The binder lies against a strand-rich face of pyridoxamine 5'-phosphate oxidase, a bacterial enzyme of vitamin B6 metabolism. The middle of this face is oily, and its edges carry lysines and arginines. Everything reported here is computational: the structures are models, the effects on binding are predicted from them, and none of it has been tested experimentally.

Target sequence: MLAPEIKRIINEQRCFIATVSKQGLPNIVPKGTMRILNNGELVYAEIFGGTTLQNILDNPEAIMIAAVDKETKKLVRLRGKAEVIKKGELYEKITKQVEELKKGFPKPKVAVKIKVTEVIS
Starting design, a 63-residue minibinder: MILGLDTRSPYFRTVAYEVDGDFYFAAAPKDAPFVKVDVPVDGRRTRRFELRFDGDDVSMREL

Structure prediction before any mutation:
């Protein structure tokens, strides 16, 4: 169960996702659409795919989400397991949210749901 | 300034760090002795740092 302050930080601050290749090469990038889905899961739109998506497909259990609250300086780090969502209500909701940003992004390749497995302090 | 180090992951190490009041993250392979990071500052210049691992410790120096 995620504490309210952690949920606020994830929803308010730019989040980063760390993933790893088959060869053990890590990758860390910002994902601006990362949001709390429920009390134990996050979701973001994987618009372009790339290395992040490949790593998720290869190592779905090797996930960390990180953010810092600029207001309080609190560091949030969450380990997680990723699930790729290609269709259905969640995917359509995420696709609509990306469209509403009005940034000219294409339809996301997938939505990525992340089940939090550990909160790191 | 180093804010936090995670070495317990079986997959990679992560370092949270601060430069000039802004916060950043780096990820490194488990066996890498260091990682180098580029930090854009003021939109005009980039500062480079080495994050060096020594057991459960990490140090940061500007290059």

In the starting model, the binder's F25, on its third strand, fills the oily middle of the site, against the target's F16, I28, A66, A67, V68 and L75. The binder's F12, in a loop, covers the target's A18, T19, V20, P26, A62 and M64, and its neighbor Y11 rests on the target's E61 and A62. At the charged edge, the binder's D6 forms a salt bridge with the target's R79, while R8 pairs with the target's E118 but also sits near R79, which has the same charge. Each variant below is compared with the running best, which at first is this design.

The first variant, D6V/R8H, changes two binder residues at once. It ranks lower, so the starting design remains the running best. D6 is the acid that pairs with the target's R79, and R8 is the base that pairs with E118. Valine has no charge to offer R79, which probably hurts, but the two changes are not separated, and the new complex is not modeled reliably enough to read its contacts.

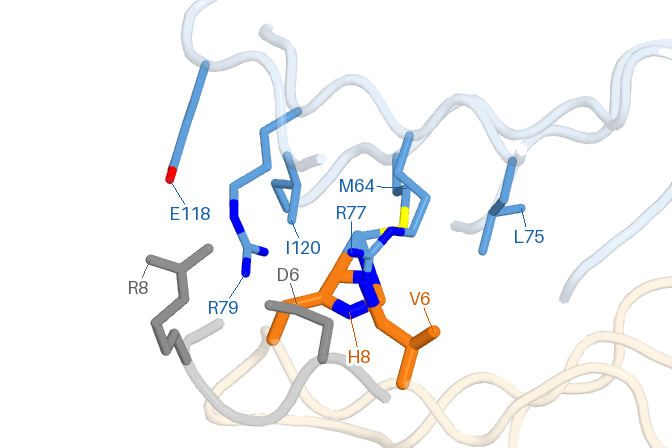
D6V and R8H near the target's R77, R79 and E118, with the old side chains in gray, the new ones in orange and the target's residues in blue. These views use one predicted model apiece and draw its polar contacts as dashes; a bond that most other predictions lack is treated as absent in the text.

G21Y places a large aromatic ring in a binder loop. The variant is inferior by the score and is not kept. The original glycine makes no lasting contact with the target, and the tyrosine has no dependable placement, so the contacts don't explain the loss.

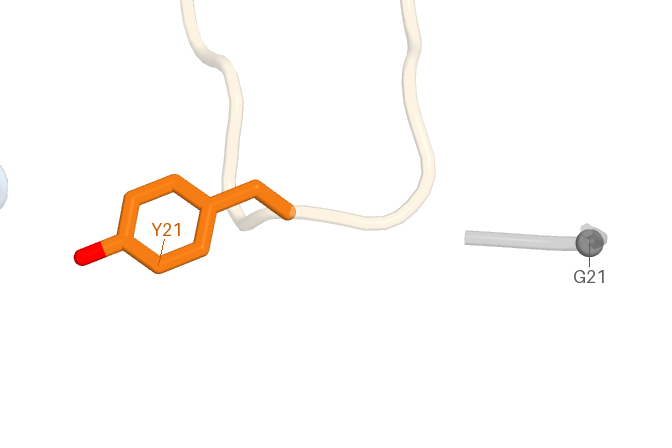
G21Y laid onto the earlier design's pose, with no target residue close enough to be drawn.

The variant L5S/Y11L/F25L alters three binder side chains at once, and it is predicted to weaken binding. The running best is unchanged. L5 only grazes the target's R77, whereas Y11 rests on E61 and A62 and F25 fills the oily middle. Losing two aromatic rings plausibly costs nonpolar contact, though the model can't say which change matters most.

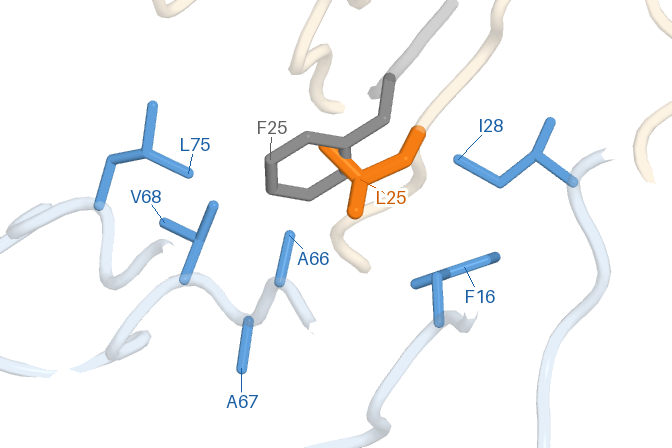
F25L beside the target's F16, I28, A66, A67, V68 and L75.

Y11R stands alone, swapping the loop tyrosine for a long, charged side chain. It is predicted to be damaging, and Y11 stays. Because this is a single change, the loss belongs to it. Arginine could in principle pair with the target's E61, but it gives up the aromatic ring that also covers A62, and no trustworthy new arrangement appears.

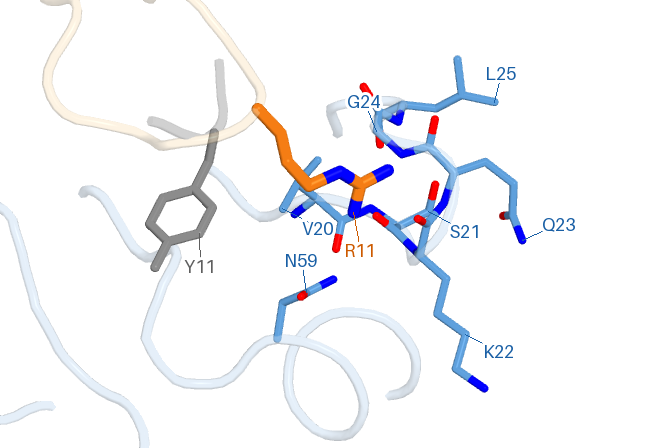
Y11R laid onto the earlier design's pose, near the target's V20, K22, L25 and N59.

G4Y is another single change, on the binder's first strand. The variant ranks lower and is set aside. The glycine it replaces lies lightly against the target's L75 and R77, so a likely reason is size: a bulky ring has to find room close to the target.

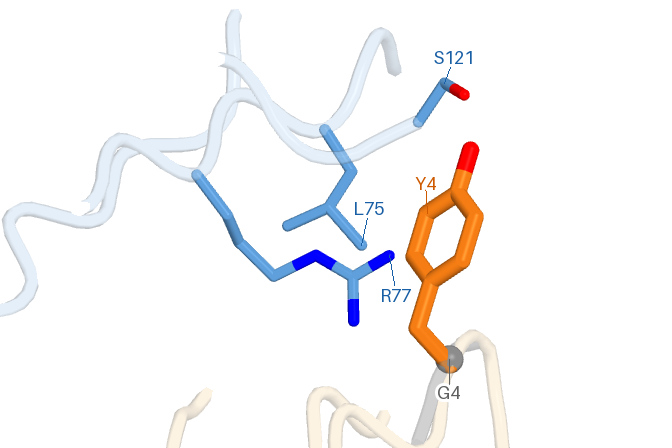
G4Y laid onto the earlier design's pose, near the target's L75, R77 and S121.

Y17F/F25P/P29D spreads three changes over the second strand, the third strand and a loop. The variant is expected to reduce affinity, so the starting design is retained. Y17 has no steady partner on the target, F25 is the central aromatic, and P29 leans on the target's P26. Proline is smaller than phenylalanine and fits poorly within a strand, which may account for part of the loss, but the three changes can't be told apart.

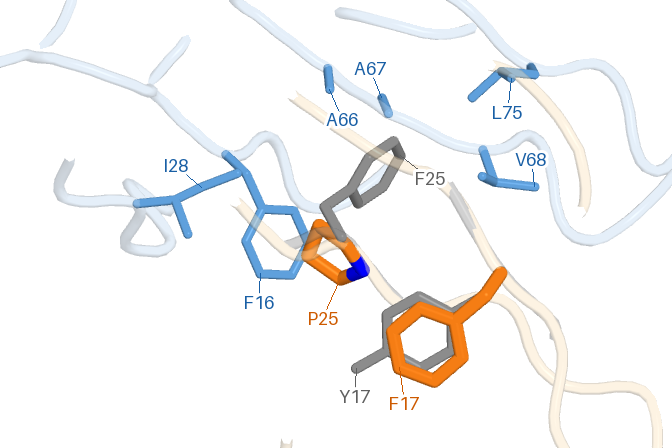
F25P and Y17F laid onto the earlier design's pose, with the target's F16, I28, V68 and L75 around position 25.

D6I/F25A replaces an acid with a nonpolar side chain and shrinks the central ring to a methyl group. It is inferior by the score, and neither change is carried forward. Both the charge pair with the target's R79 and a large nonpolar contact are at stake, so either could be responsible; the new pose is too uncertain to decide.

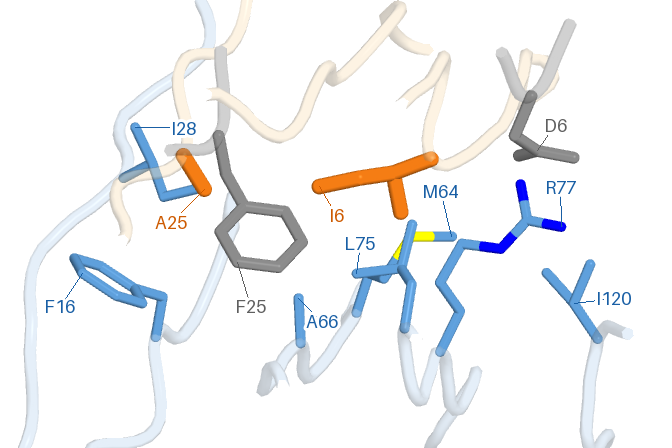
F25A and D6I, with the target's F16, I28 and A66 near one and R77, R79 and I120 near the other.

A16L/G21D/F25V enlarges a second-strand alanine, adds an acid in the loop at position 21, and replaces the central ring with a smaller branched side chain. The variant is predicted to weaken binding, and the running best stands. A16 rests on the target's L75, and G21 has no steady contact to lose. Valine is nonpolar but fills less space than phenylalanine, a plausible though unisolated cause.

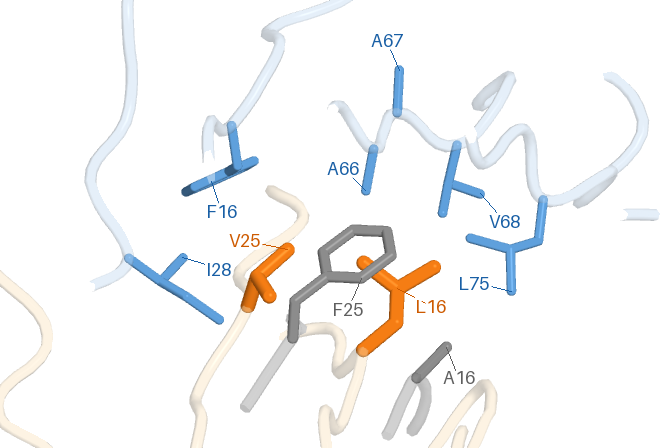
F25V and A16L near the target's F16, I28, V68 and L75.

F12Q/A16E/A27V alters three contact positions. It ranks lower and is dropped. F12 sits on its broad, mostly nonpolar patch, A16 meets the target's L75, and A27 lies against the target's P26 and I28. Glutamine and glutamate put polar or charged groups where the target is mostly oily, which probably counts against them, but the share of each change is unknown.

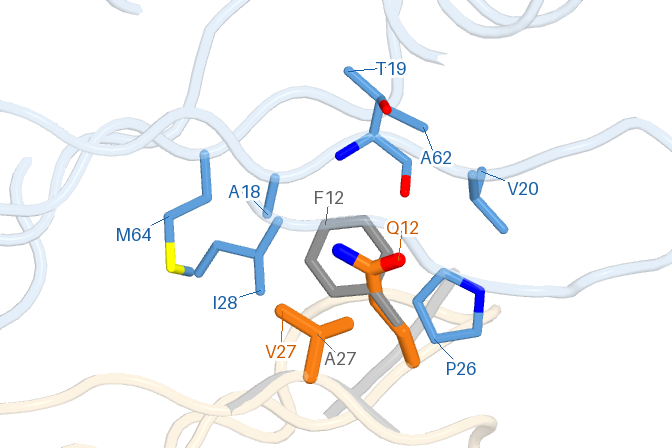
F12Q and A27V laid onto the earlier design's pose, with the target's V20, P26, I28 and M64.

R8K keeps a positive charge at the edge but changes the side chain that carries it. The variant ranks far higher and becomes the running best. The salt bridge to the target's E118 disappears from the model, and K8 only brushes R79. Less crowding of like charges near R79 may help, yet the contacts alone don't account for so large a gain.

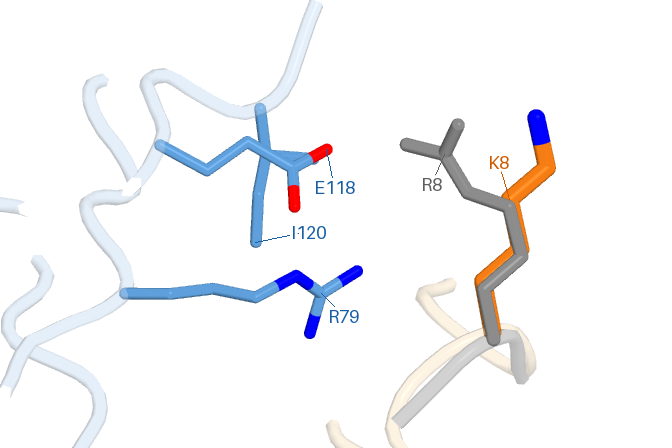
R8K near the target's R79, E118 and I120.

Built on that design, L5W/F12Y/A28F brings in three aromatic residues. It is predicted to strengthen binding and is the new running best. Y12 still covers the target's A18, V20, P26, A62 and M64, and its side chain now also hydrogen-bonds to the backbone of A18, A62 and M64. The backbone of W5 hydrogen-bonds to the target's R77, F28 touches P26 as lightly as A28 did, and Y11 newly reaches V20. The added hydroxyl of Y12 is a reasonable source of the gain, but the three changes arrive together.

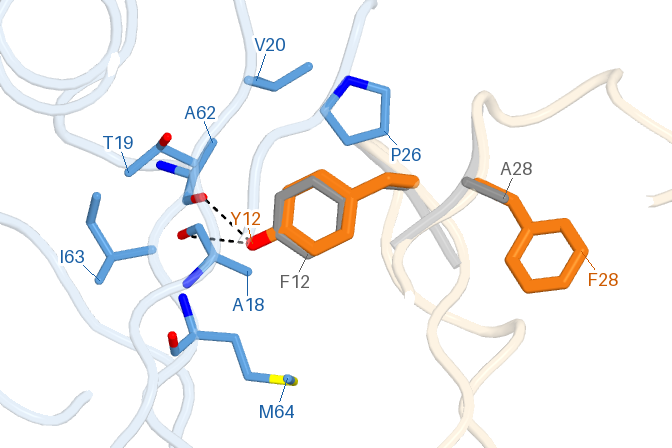
F12Y and A28F near the target's A18, V20, P26, A62 and M64.

L3P/F25M changes one residue on the binder's first strand and the central ring on its third. The variant is far inferior by the score and is rejected. L3 lightly meets the target's V68 and L75, while F25 holds the oily middle. Methionine is nonpolar but not aromatic, and proline tends to disrupt strands; either could contribute, and no dependable pose separates them.

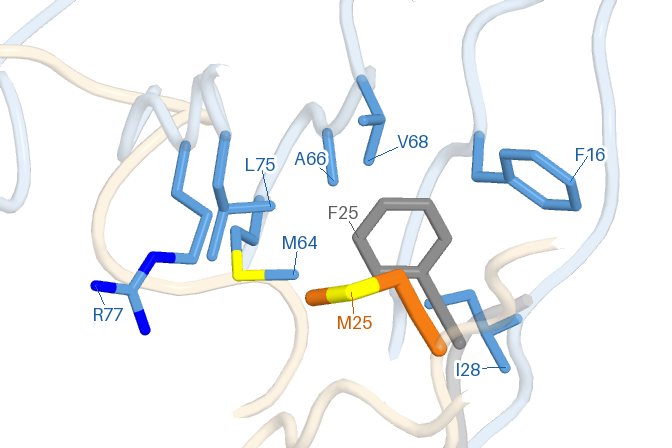
F25M laid onto the earlier design's pose, near the target's F16, I28, A66, V68 and L75.

K8T/P29A makes two loop side chains smaller, and it is expected to enhance affinity, so both changes are carried forward. T8 hydrogen-bonds to the target's R79, while A29 keeps only light touches on G24 and P26. Elsewhere, the binder's D22 gains a salt bridge with the target's K70, the backbone of the binder's F23 hydrogen-bonds to the target's R14, and Y12 picks up T19 but no longer packs against A62. Losing the positive charge at position 8 plausibly helps, though P29A may share the credit.

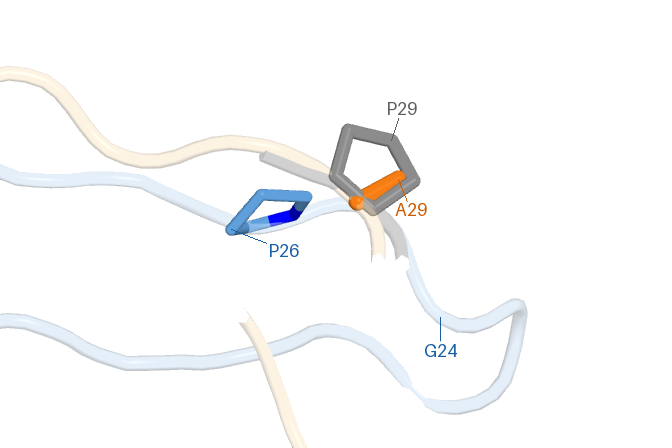
P29A near the target's G24 and P26.

W5T tests the first-strand tryptophan alone. It is predicted to be tolerated, ranking level with the running best, which keeps W5. The hydrogen bond to the target's R77 comes from the binder's backbone and survives the change, which probably explains the small effect. Y11 does lose its contact with E61.

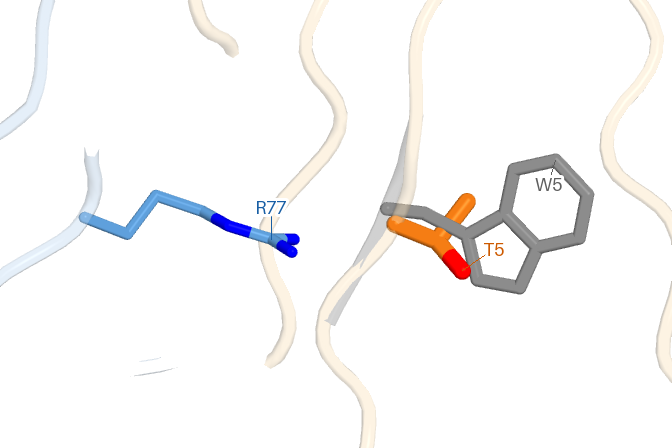
W5T beside the target's R77.

G4V/D6E adds bulk at the first-strand glycine and lengthens a nearby acid. The variant ranks far lower, so G4 and D6 remain. D6 pairs with the target's R79 and also rests on I120, while G4 lies lightly against L75. Glutamate keeps the charge, so charge alone can't explain the drop; added size at either position may be to blame.

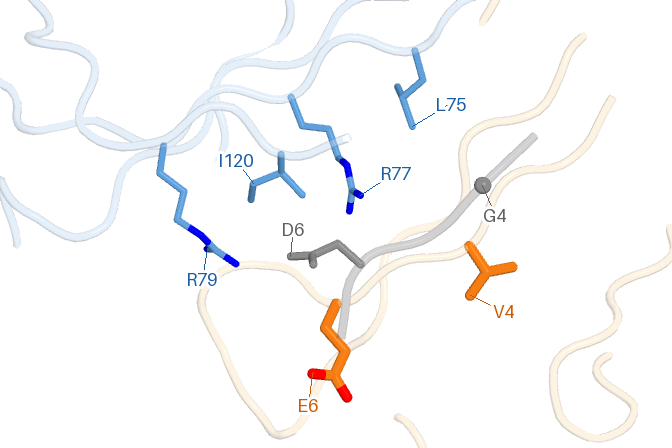
D6E and G4V near the target's L75, R77, R79 and I120.

D22L/A29M replaces a third-strand acid with a nonpolar side chain and enlarges a loop alanine. It is predicted to be severely damaging, and the running best holds. D22 pairs with the target's K70, and A29 lies lightly near G24 and P26. Leucine can't form the salt bridge, a likely cost, but the methionine may be harmful too.

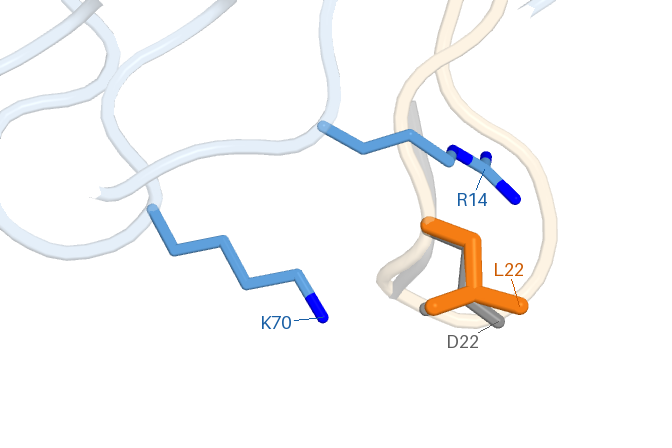
D22L laid onto the earlier design's pose, near the target's R14 and K70.

The best design overall is therefore the one reached with K8T/P29A. It carries L5W, R8T, F12Y, A28F and P29A relative to the start, and is predicted to bind far better.

Final design: MILGWDTTSPYYRTVAYEVDGDFYFAAFAKDAPFVKVDVPVDGRRTRRFELRFDGDDVSMREL

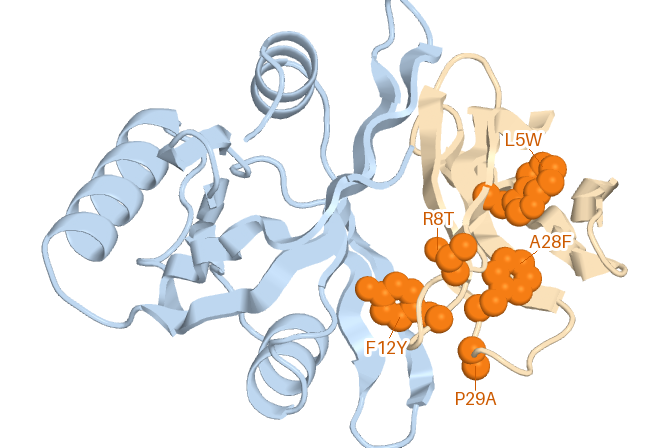
The whole final complex, with the target in pale blue, the binder in pale orange and the side chains that differ from the start as orange spheres.

The predictions favor a binder that is aromatic and nonpolar in the middle and acidic at the edges. F25 appears central: leucine, proline, alanine, valine and methionine all rank lower there, though always alongside other changes. Y11 is best left aromatic, since arginine alone ranks lower, as does leucine in a combination. Position 12 seems to favor a ring over glutamine, and tyrosine can add hydrogen bonds to the target's backbone, although neither swap was tried alone.

Around the target's basic rim, D6 suits R79 and D22 suits K70. Every replacement of these aspartates ranks lower, even glutamate at position 6, but each came with a second change. Position 8, close to R79, favors lysine over arginine, and then apparently a small polar threonine. Position 5 is forgiving, probably because its hydrogen bond runs through the backbone.

What to avoid is bulk at G4 and G21, where tyrosine alone ranks lower. Large or charged side chains at A16 and position 29 also look risky, with the same doubt wherever changes were combined.